# Mutating a minibinder against a YgjP-like protein

The target is a YgjP-like metallopeptidase domain-containing protein from Eubacteriales.

Target sequence: MQNIELIRSNRKTIAIEVTKDLRVIVRAPLKVSIKEINRFVGEKSDWIEKSLKKMQERANEAPKGKALSEQDIKLLVTRAKRILPPKVDKYAKIIGVDYNHITIRLQKSRWGSCSGKGNLNFNCLLMRAPEEIIDYVVVHELCHRLEMNHSDRFWAHVERVIPDYKERRKWLKEHGSELSYM

Starting binder sequence: MVKLYFEDYLFYVDEKGRVHTLVSKGWDGGDYGPSIHYAPESPDDDVDEIVKDFIERYKERRKDDGVSEEELEDLREDIEKAVKEIFELAKKQ

Predicted complex (target, then binder):
């Protein structure tokens, strides 16, 4: 049982969004037929079902402990500003890339990013992870200076620096959500 | 099928030349959905619409993360490059 909400507007694309409150929203052009919209939605039904299941699992997940306070977050940001720049400098030399600047802040949806210009962003929650995990995220973002996509070439660059990256990636998948709680 | 990965996103072009964007499994909750462009009059129009749609959905998904204007502009430039690249790769097929 799912409700699909159709919103027509002056746009050229059909887009499907699954929200955190388990709504399926389809945005479509004014002139595209309902038959074509339904075909597109049908083509993406596996994605929709998986996304709803994932969002339901997140909604059912109870926090193990107390959420971090604003003071806790400020301390993590301060620590990250001390810890991350030297690690980034170290690995940038090892990988053979440059970068522009580092921004550190609280994020809910990702551990880090690297823009095409070399602007690095890191989640302060990383300071709560084992050092090996922190190193992996730093190397991951720096390797985007060589490959912006997650191709085989990208992972080869990561593996050259961190041969066991798959285990570290798995750790984040399994334990990353725990970093937001005491 | 012509594919281009960018971070946690997959762009691909189907047999009809339509660009699809999917959120791959990763850090996020999959707030993006697939999209299809219909009958563009020029490739540049498609690029701008795809990028605009992507950025609007990204802002909504990340509204609680305090995404800066600099981060949005960096992302817009990166997505524009990726979309142009996938169109060029599709022409070679």
């Amino acid at each position: 049982m799912q409700n699909i909400e159709l919103i027509r507007s002056n746009r050229k694309t059909i887009a499907i969004e699954v929200t955190k409150d388990l709504r399926v929203i389809v945005r479509a052009p004014l002139k595209v037929s309902i038959k074509e919209i339904n075909r597109f939605v049908g083509e993406k039904s596996d994605w929709i079902e998986k996304s709803l299941k994932k969002m339901q699992e997140r909604a059912n997940e109870a926090p193990k402990g107390k959420a971090l306070s604003e003071q806790d977050i400020k301390l993590l940001v301060t620590r990250a500003k001390r810890i991350l720049p030297p690690k980034v400098d170290k690995y940038a030399k090892i990988i053979g890339v440059d970068y522009n600047h580092i921004t550190i802040r609280l994020q809910k949806s990702r551990w880090g990013s690297c823009s095409g210009k070399g602007n690095l962003n890191f989640n302060c929650l990383l300071m709560r992870a084992p050092e090996e995990i922190i190193d992996y995220v730093v190397v991951h973002e720096l390797c985007h200076r060589l490959e912006m996509n997650h191709s085989d070439r990208f992972w080869a660059h990561v593996e050259r620096v961190i041969p066991d990256y798959k285990e570290r990636r798995k750790w984040l998948k399994e334990h990353g959500s725990e970093l937001s709680y005491m | 099928m012509v594919k281009l990965y960018f971070e946690d996103y997959l762009f691909y072009v189907d047999e009809k030349g339509r660009v699809h964007t999917l959120v791959s499994k990763g850090w996020d909750g999959g707030d993006y959905g697939p999209s299809i462009h219909y009958a563009p009059e020029s490739p540049d129009d498609d690029v701008d619409e795809i990028v605009k749609d992507f950025i609007e959905r990204y802002k909504e998904r990340r509204k609680d993360d305090g995404v800066s204007e600099e981060e949005l502009e960096d992302l817009r430039e990166d997505i524009e490059k990726a979309v142009k690249e996938i169109f060029e790769l599709a022409k070679k097929q």

All structures and binding effects here are computed, not measured.

## 1. Y38F

The Y38F form of the binder is predicted to grip the target about as tightly as the starting design. On strand 4, Y38 hydrogen-bonds to target E36 and the K12 backbone and lies against V32 and E36. Phenylalanine, lacking the hydroxyl, rests on target I14 instead, perhaps an even trade. The starting design stays.

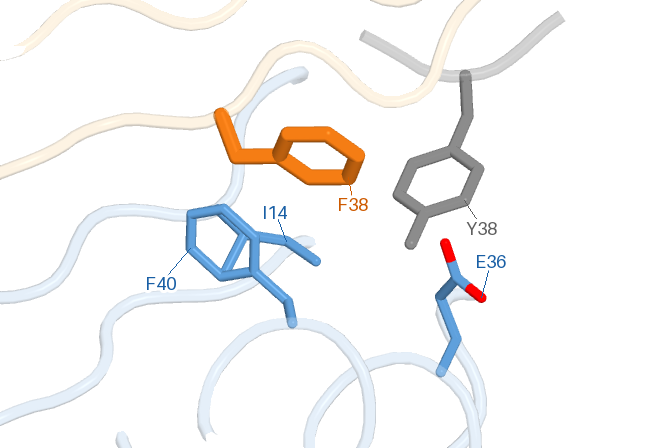
Y38F, with the old side chain in gray, the new one in orange and target I14, E36 and F40 in blue. Throughout, dashed lines are the polar contacts of just the one model drawn; the text follows the consensus of the predictions, so the two can differ.

## 2. G33F and G66W

For G33F with G66W, predicted affinity is roughly flat. Both loop glycines only graze the target, whereas F33 lies against target W47 and W66 against target R105. Binder E7, however, loses its salt bridge to target R110, which may offset the added packing. Neither mutation is kept.

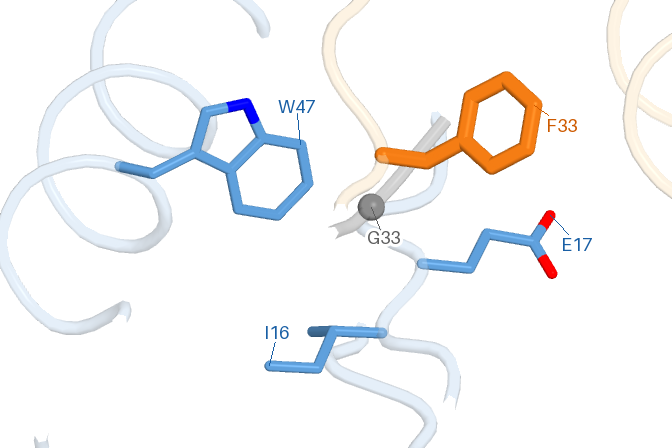
G33F with target I16, E17 and W47.

## 3. Y5D

Assuming the binder acquires Y5D, the complex is expected to be more stable. On strand 1, Y5 rests against target N149, while aspartate only brushes M148 and N149. Elsewhere, binder E7 settles against target M148 and binder D28 against target R110. A smaller, acidic side chain may let this region sit better near the basic R110. This mutant becomes the best design so far.

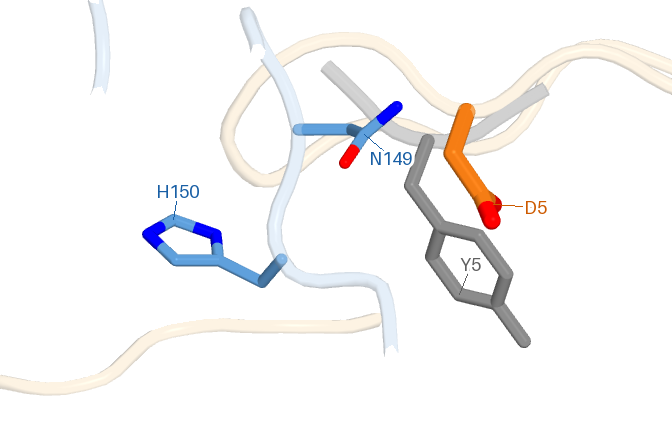
Y5D with target N149 and H150.

## 4. F6V

The F6V form is predicted to hold the target about as firmly as the best design so far. Valine gives up most of the contact that this strand 1 phenylalanine makes with target M148. New contacts from binder G33 and P34 to target I16 may compensate. F6 stays.

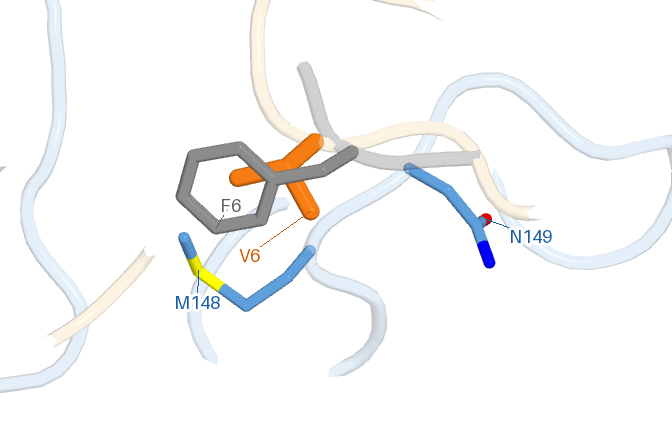
F6V with target M148 and N149.

## 5. W27N

Computed affinity for W27N comes back essentially level. The loop tryptophan nestles among target W111, V137, H140, H150 and L172, while asparagine finds no lasting partner. The contacts do not explain why losing so much packing costs so little. W27 is retained.

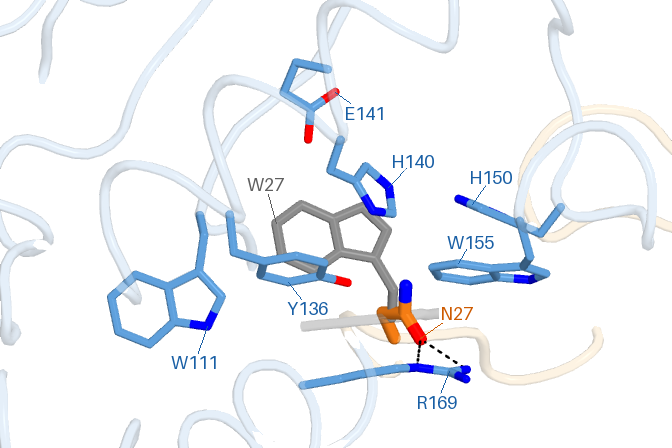
W27N with target W111, Y136, H140, E141, H150, W155 and R169.

## 6. D8I

If the binder takes on D8I, the modelled complex is less stable. From its loop, D8 forms a salt bridge with target R110 and a hydrogen bond with H150, and isoleucine can make neither. The binder shifts, and its F6 and E7 lose contacts with target M148, suggesting that the carboxylate anchors this whole stretch. D8 stays.

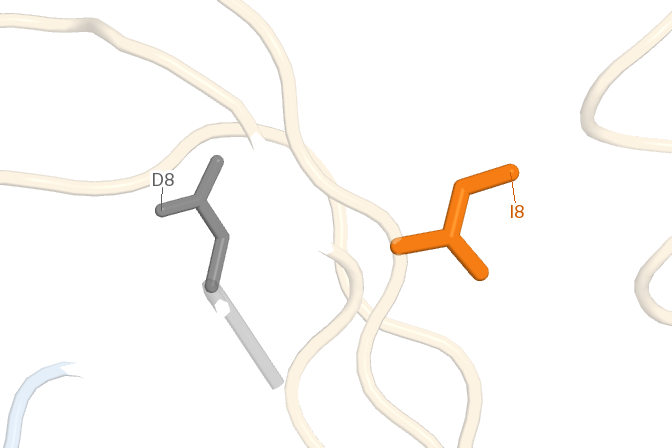
D8I, with no target residue near enough to draw.

## 7. R62K

The R62K form is expected to grip about as tightly as the best design so far. On helix 1, R62 hydrogen-bonds to target Q107 and S109 but sits near the positive R105 and R110. Lysine preserves the S109 bond, and less charge crowding may balance the contacts it loses. The mutation is not kept.

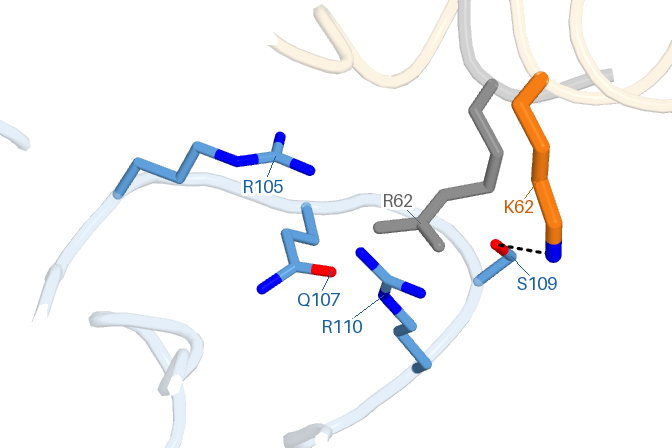
R62K with target R105, Q107, S109 and R110.

## 8. G29L

Predicted affinity hardly moves with G29L. The loop glycine just brushes target S109, whereas leucine lies along target K108 through W111. Meanwhile binder W27 loses its packing against target V137, H140 and L172, so the loop seems to exchange one foothold for another. G29 stays.

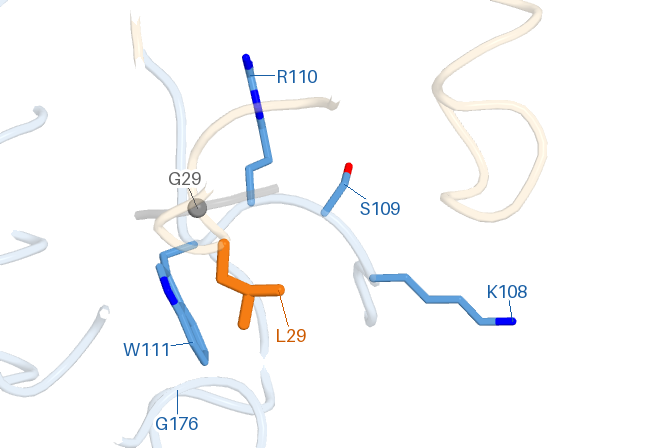
G29L with target K108, S109, R110, W111 and G176.

## 9. Y38F and D53L

Assuming the binder acquires Y38F and D53L, the complex is predicted to be less stable. Residue 38 loses its backbone pairing with target I14 and moves against V32 and E36. On helix 1, leucine gives up the salt bridge from D53 to target R11. That loss is the likelier cause, since Y38F alone changes little, although that comparison uses the starting design. Both mutations are dropped.

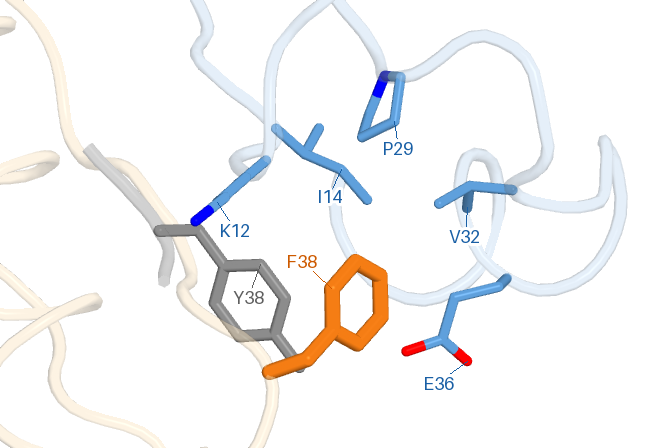
Y38F with target K12, I14, P29, V32 and E36.

## 10. D28P

The D28P form is modelled as holding on about as tightly as the best design so far. Loop residue D28 leans on target R110 and W111 and hydrogen-bonds to the W111 backbone. Proline makes no persistent contact, so these interactions appear dispensable here. D28 remains.

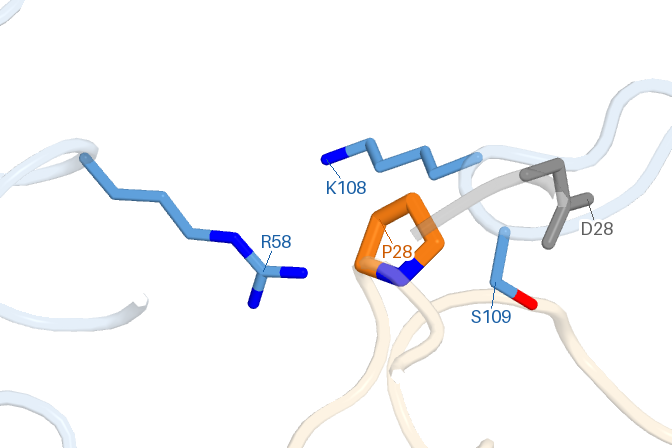
D28P with target R58, K108 and S109.

## 11. R18E and R57D

For R18E with R57D, predicted affinity goes up. On strand 3, residue 18 trades salt bridges with target E36 and E43 for one with R39, though it now shares the charge of nearby E36. On helix 1, R57 scarcely reaches the target, while D57 forms a salt bridge with target R11. Better charge matching is a plausible reason, but neither mutation is tested alone. Both join Y5D in the best design so far.

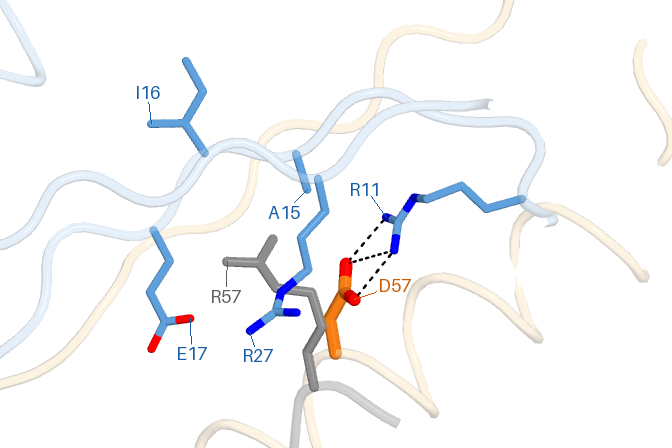
R57D with target R11, A15, I16, E17 and R27.

## 12. D64A

With D64A, the complex is expected to be about as stable as before. Aspartate and alanine alike only skim target K108 from this loop, which suggests that a charge does little unless it engages a partner. D64 stays.

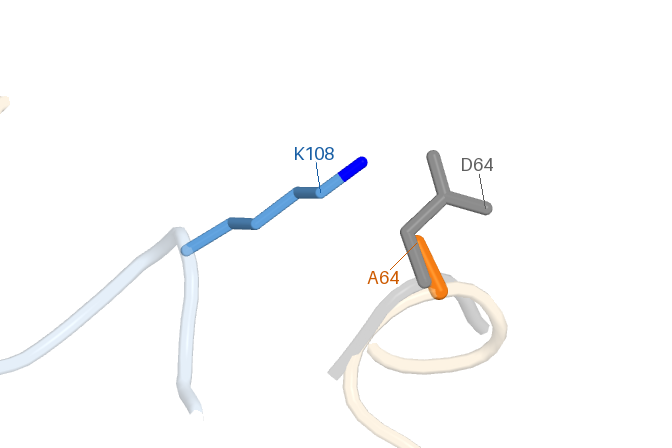
D64A with target K108.

## 13. P34W

The P34W form has much the same predicted grip as the best design so far. The loop proline grazes target E17 and V18, whereas tryptophan lies against K44 and W47 and pairs its backbone with I16. Binder I50 leaves target T13, possibly cancelling the gain. P34 is retained.

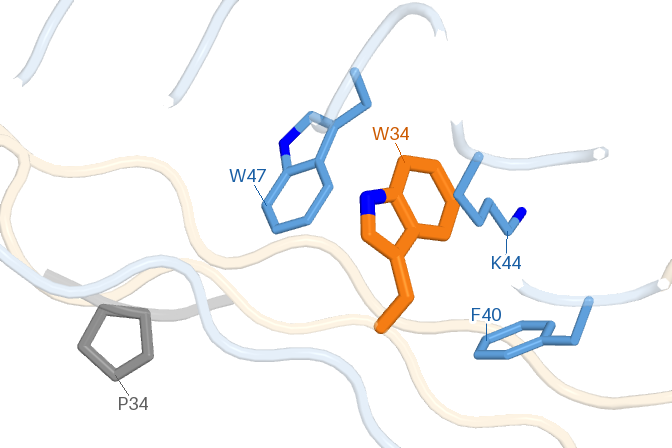
P34W with target F40, K44 and W47.

## 14. F6Y

Computed affinity for F6Y reads about flat. Either ring rests against target M148, and the added hydroxyl picks up no hydrogen bond to the target, so the two residues seem interchangeable. The mutation is not carried forward.

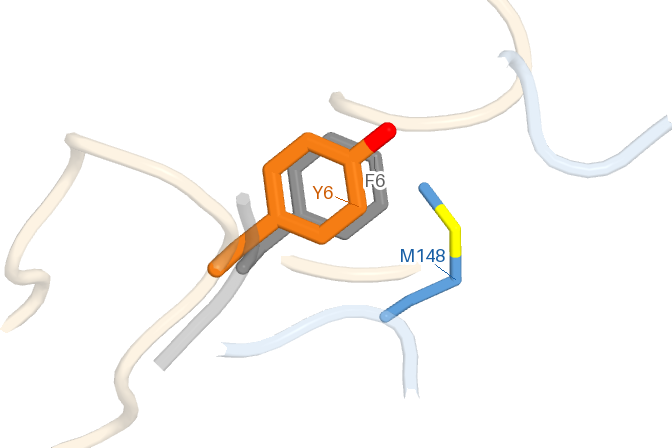
F6Y with target M148.

## 15. G26S

Should the binder acquire G26S, the complex is predicted to stay about as stable. Neither glycine nor serine keeps in contact with the target from this loop position, so the hydroxyl probably has nothing to contribute. G26 stays.

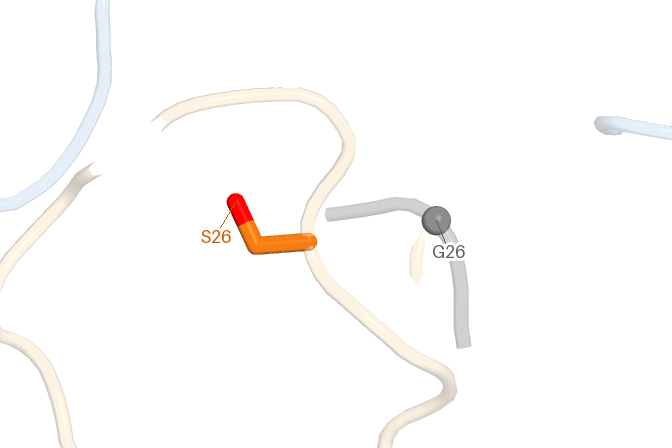
G26S, with no target residue close enough to appear.

## 16. F6Q

The F6Q form is predicted to grip about as tightly as the best design so far. Glutamine leaves target M148 and only brushes S113. Together with the valine and tyrosine mutants, this suggests that a ring against M148 is optional. F6 remains.

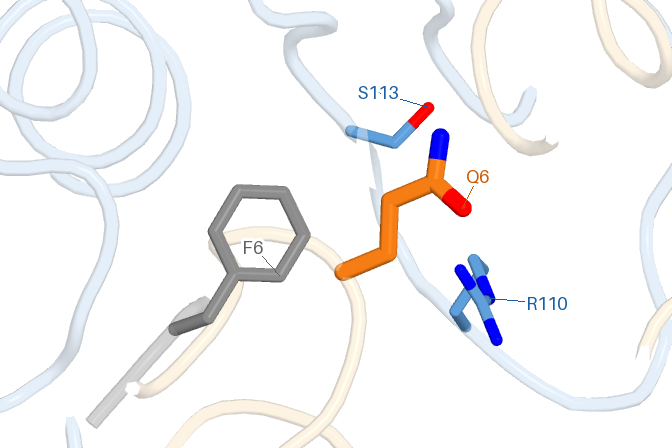
F6Q with target R110 and S113.

## 17. P34Y and R62K

For P34Y with R62K, modelled affinity is about level. Y34 makes only glancing contact with target A15, I16 and W47, while K62 again preserves the hydrogen bond to target S109. The binder shifts and its D31 loses a salt bridge to target K54, at no apparent net cost. Neither mutation is kept.

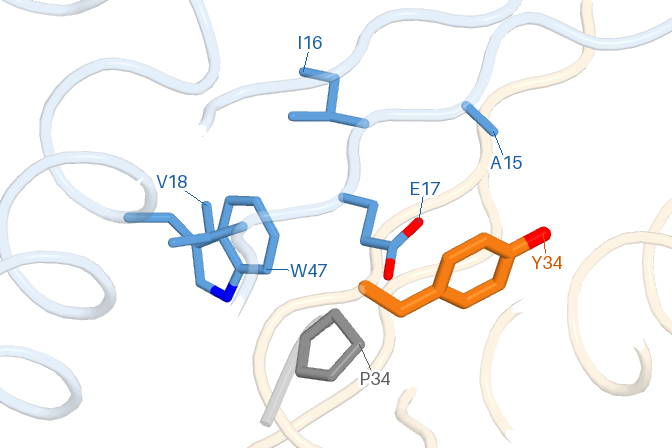
P34Y with target A15, I16, E17, V18 and W47.

## 18. K25D

Assuming the binder acquires K25D, the complex is predicted to be far more stable. The loop lysine grazes target H150 and the aspartate grazes R58 and S109, so direct contacts do not explain the gain. Elsewhere, binder E41 and D45 form salt bridges with target K12, and binder K16 no longer crowds the like-charged target R39. Reversing the charge may help the binder settle against a basic surface. K25D is kept.

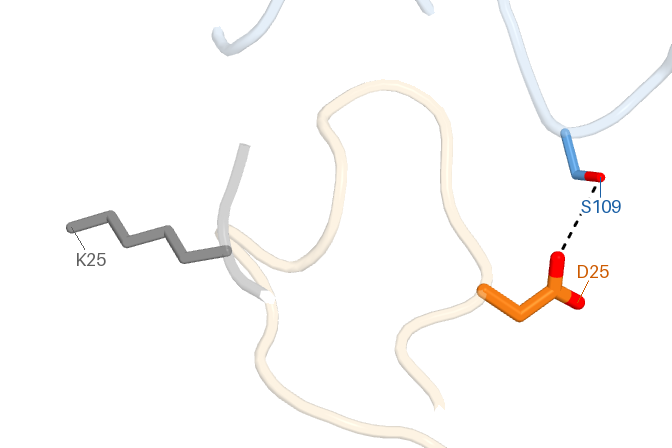
K25D with target S109.

## The best design and what the target wants

The best design overall carries Y5D, R18E, K25D and R57D, and is predicted to bind far better than the starting design, with a confidently modelled interface.

Final binder sequence: MVKLDFEDYLFYVDEKGEVHTLVSDGWDGGDYGPSIHYAPESPDDDVDEIVKDFIEDYKERRKDDGVSEEELEDLREDIEKAVKEIFELAKKQ

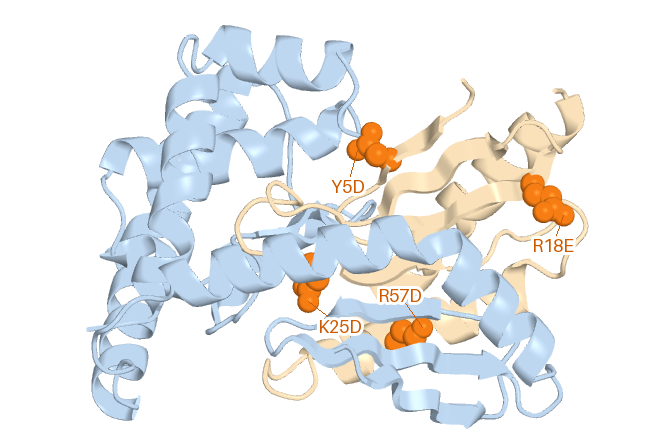
The whole final complex, with the target in pale blue, the binder in pale orange and the side chains that differ from the start as orange spheres.

The predictions favor acidic side chains facing the target's basic patches, and every retained mutation makes the binder more negative. Binder E7 and D8 pair with target R110, while binder D5 hydrogen-bonds to target H150. Binder E41, D45, D53 and D57 gather around the target's R11 to T13 loop. On helix 2, binder E71 pairs with target R105, and binder D74 and E77 with target K117. Aspartate is also strongly preferred to lysine at binder position 25, despite little direct contact.

Backbone pairing carries another part of the modelled interface, joining binder S35, H37 and A39 to target V18, I16 and I14. At binder position 62, either arginine or lysine supplies the hydrogen bond to target S109.

The predictions argue against replacing an engaged aspartate with a hydrophobic residue, clearly at binder position 8 and probably at 53. They give no clear reward for the bulkier residues tried at 29, 33, 34 and 66, and tolerate losing the ring at 6 or 27. Among these variants, they favor matching the target's positive charge over adding hydrophobic packing.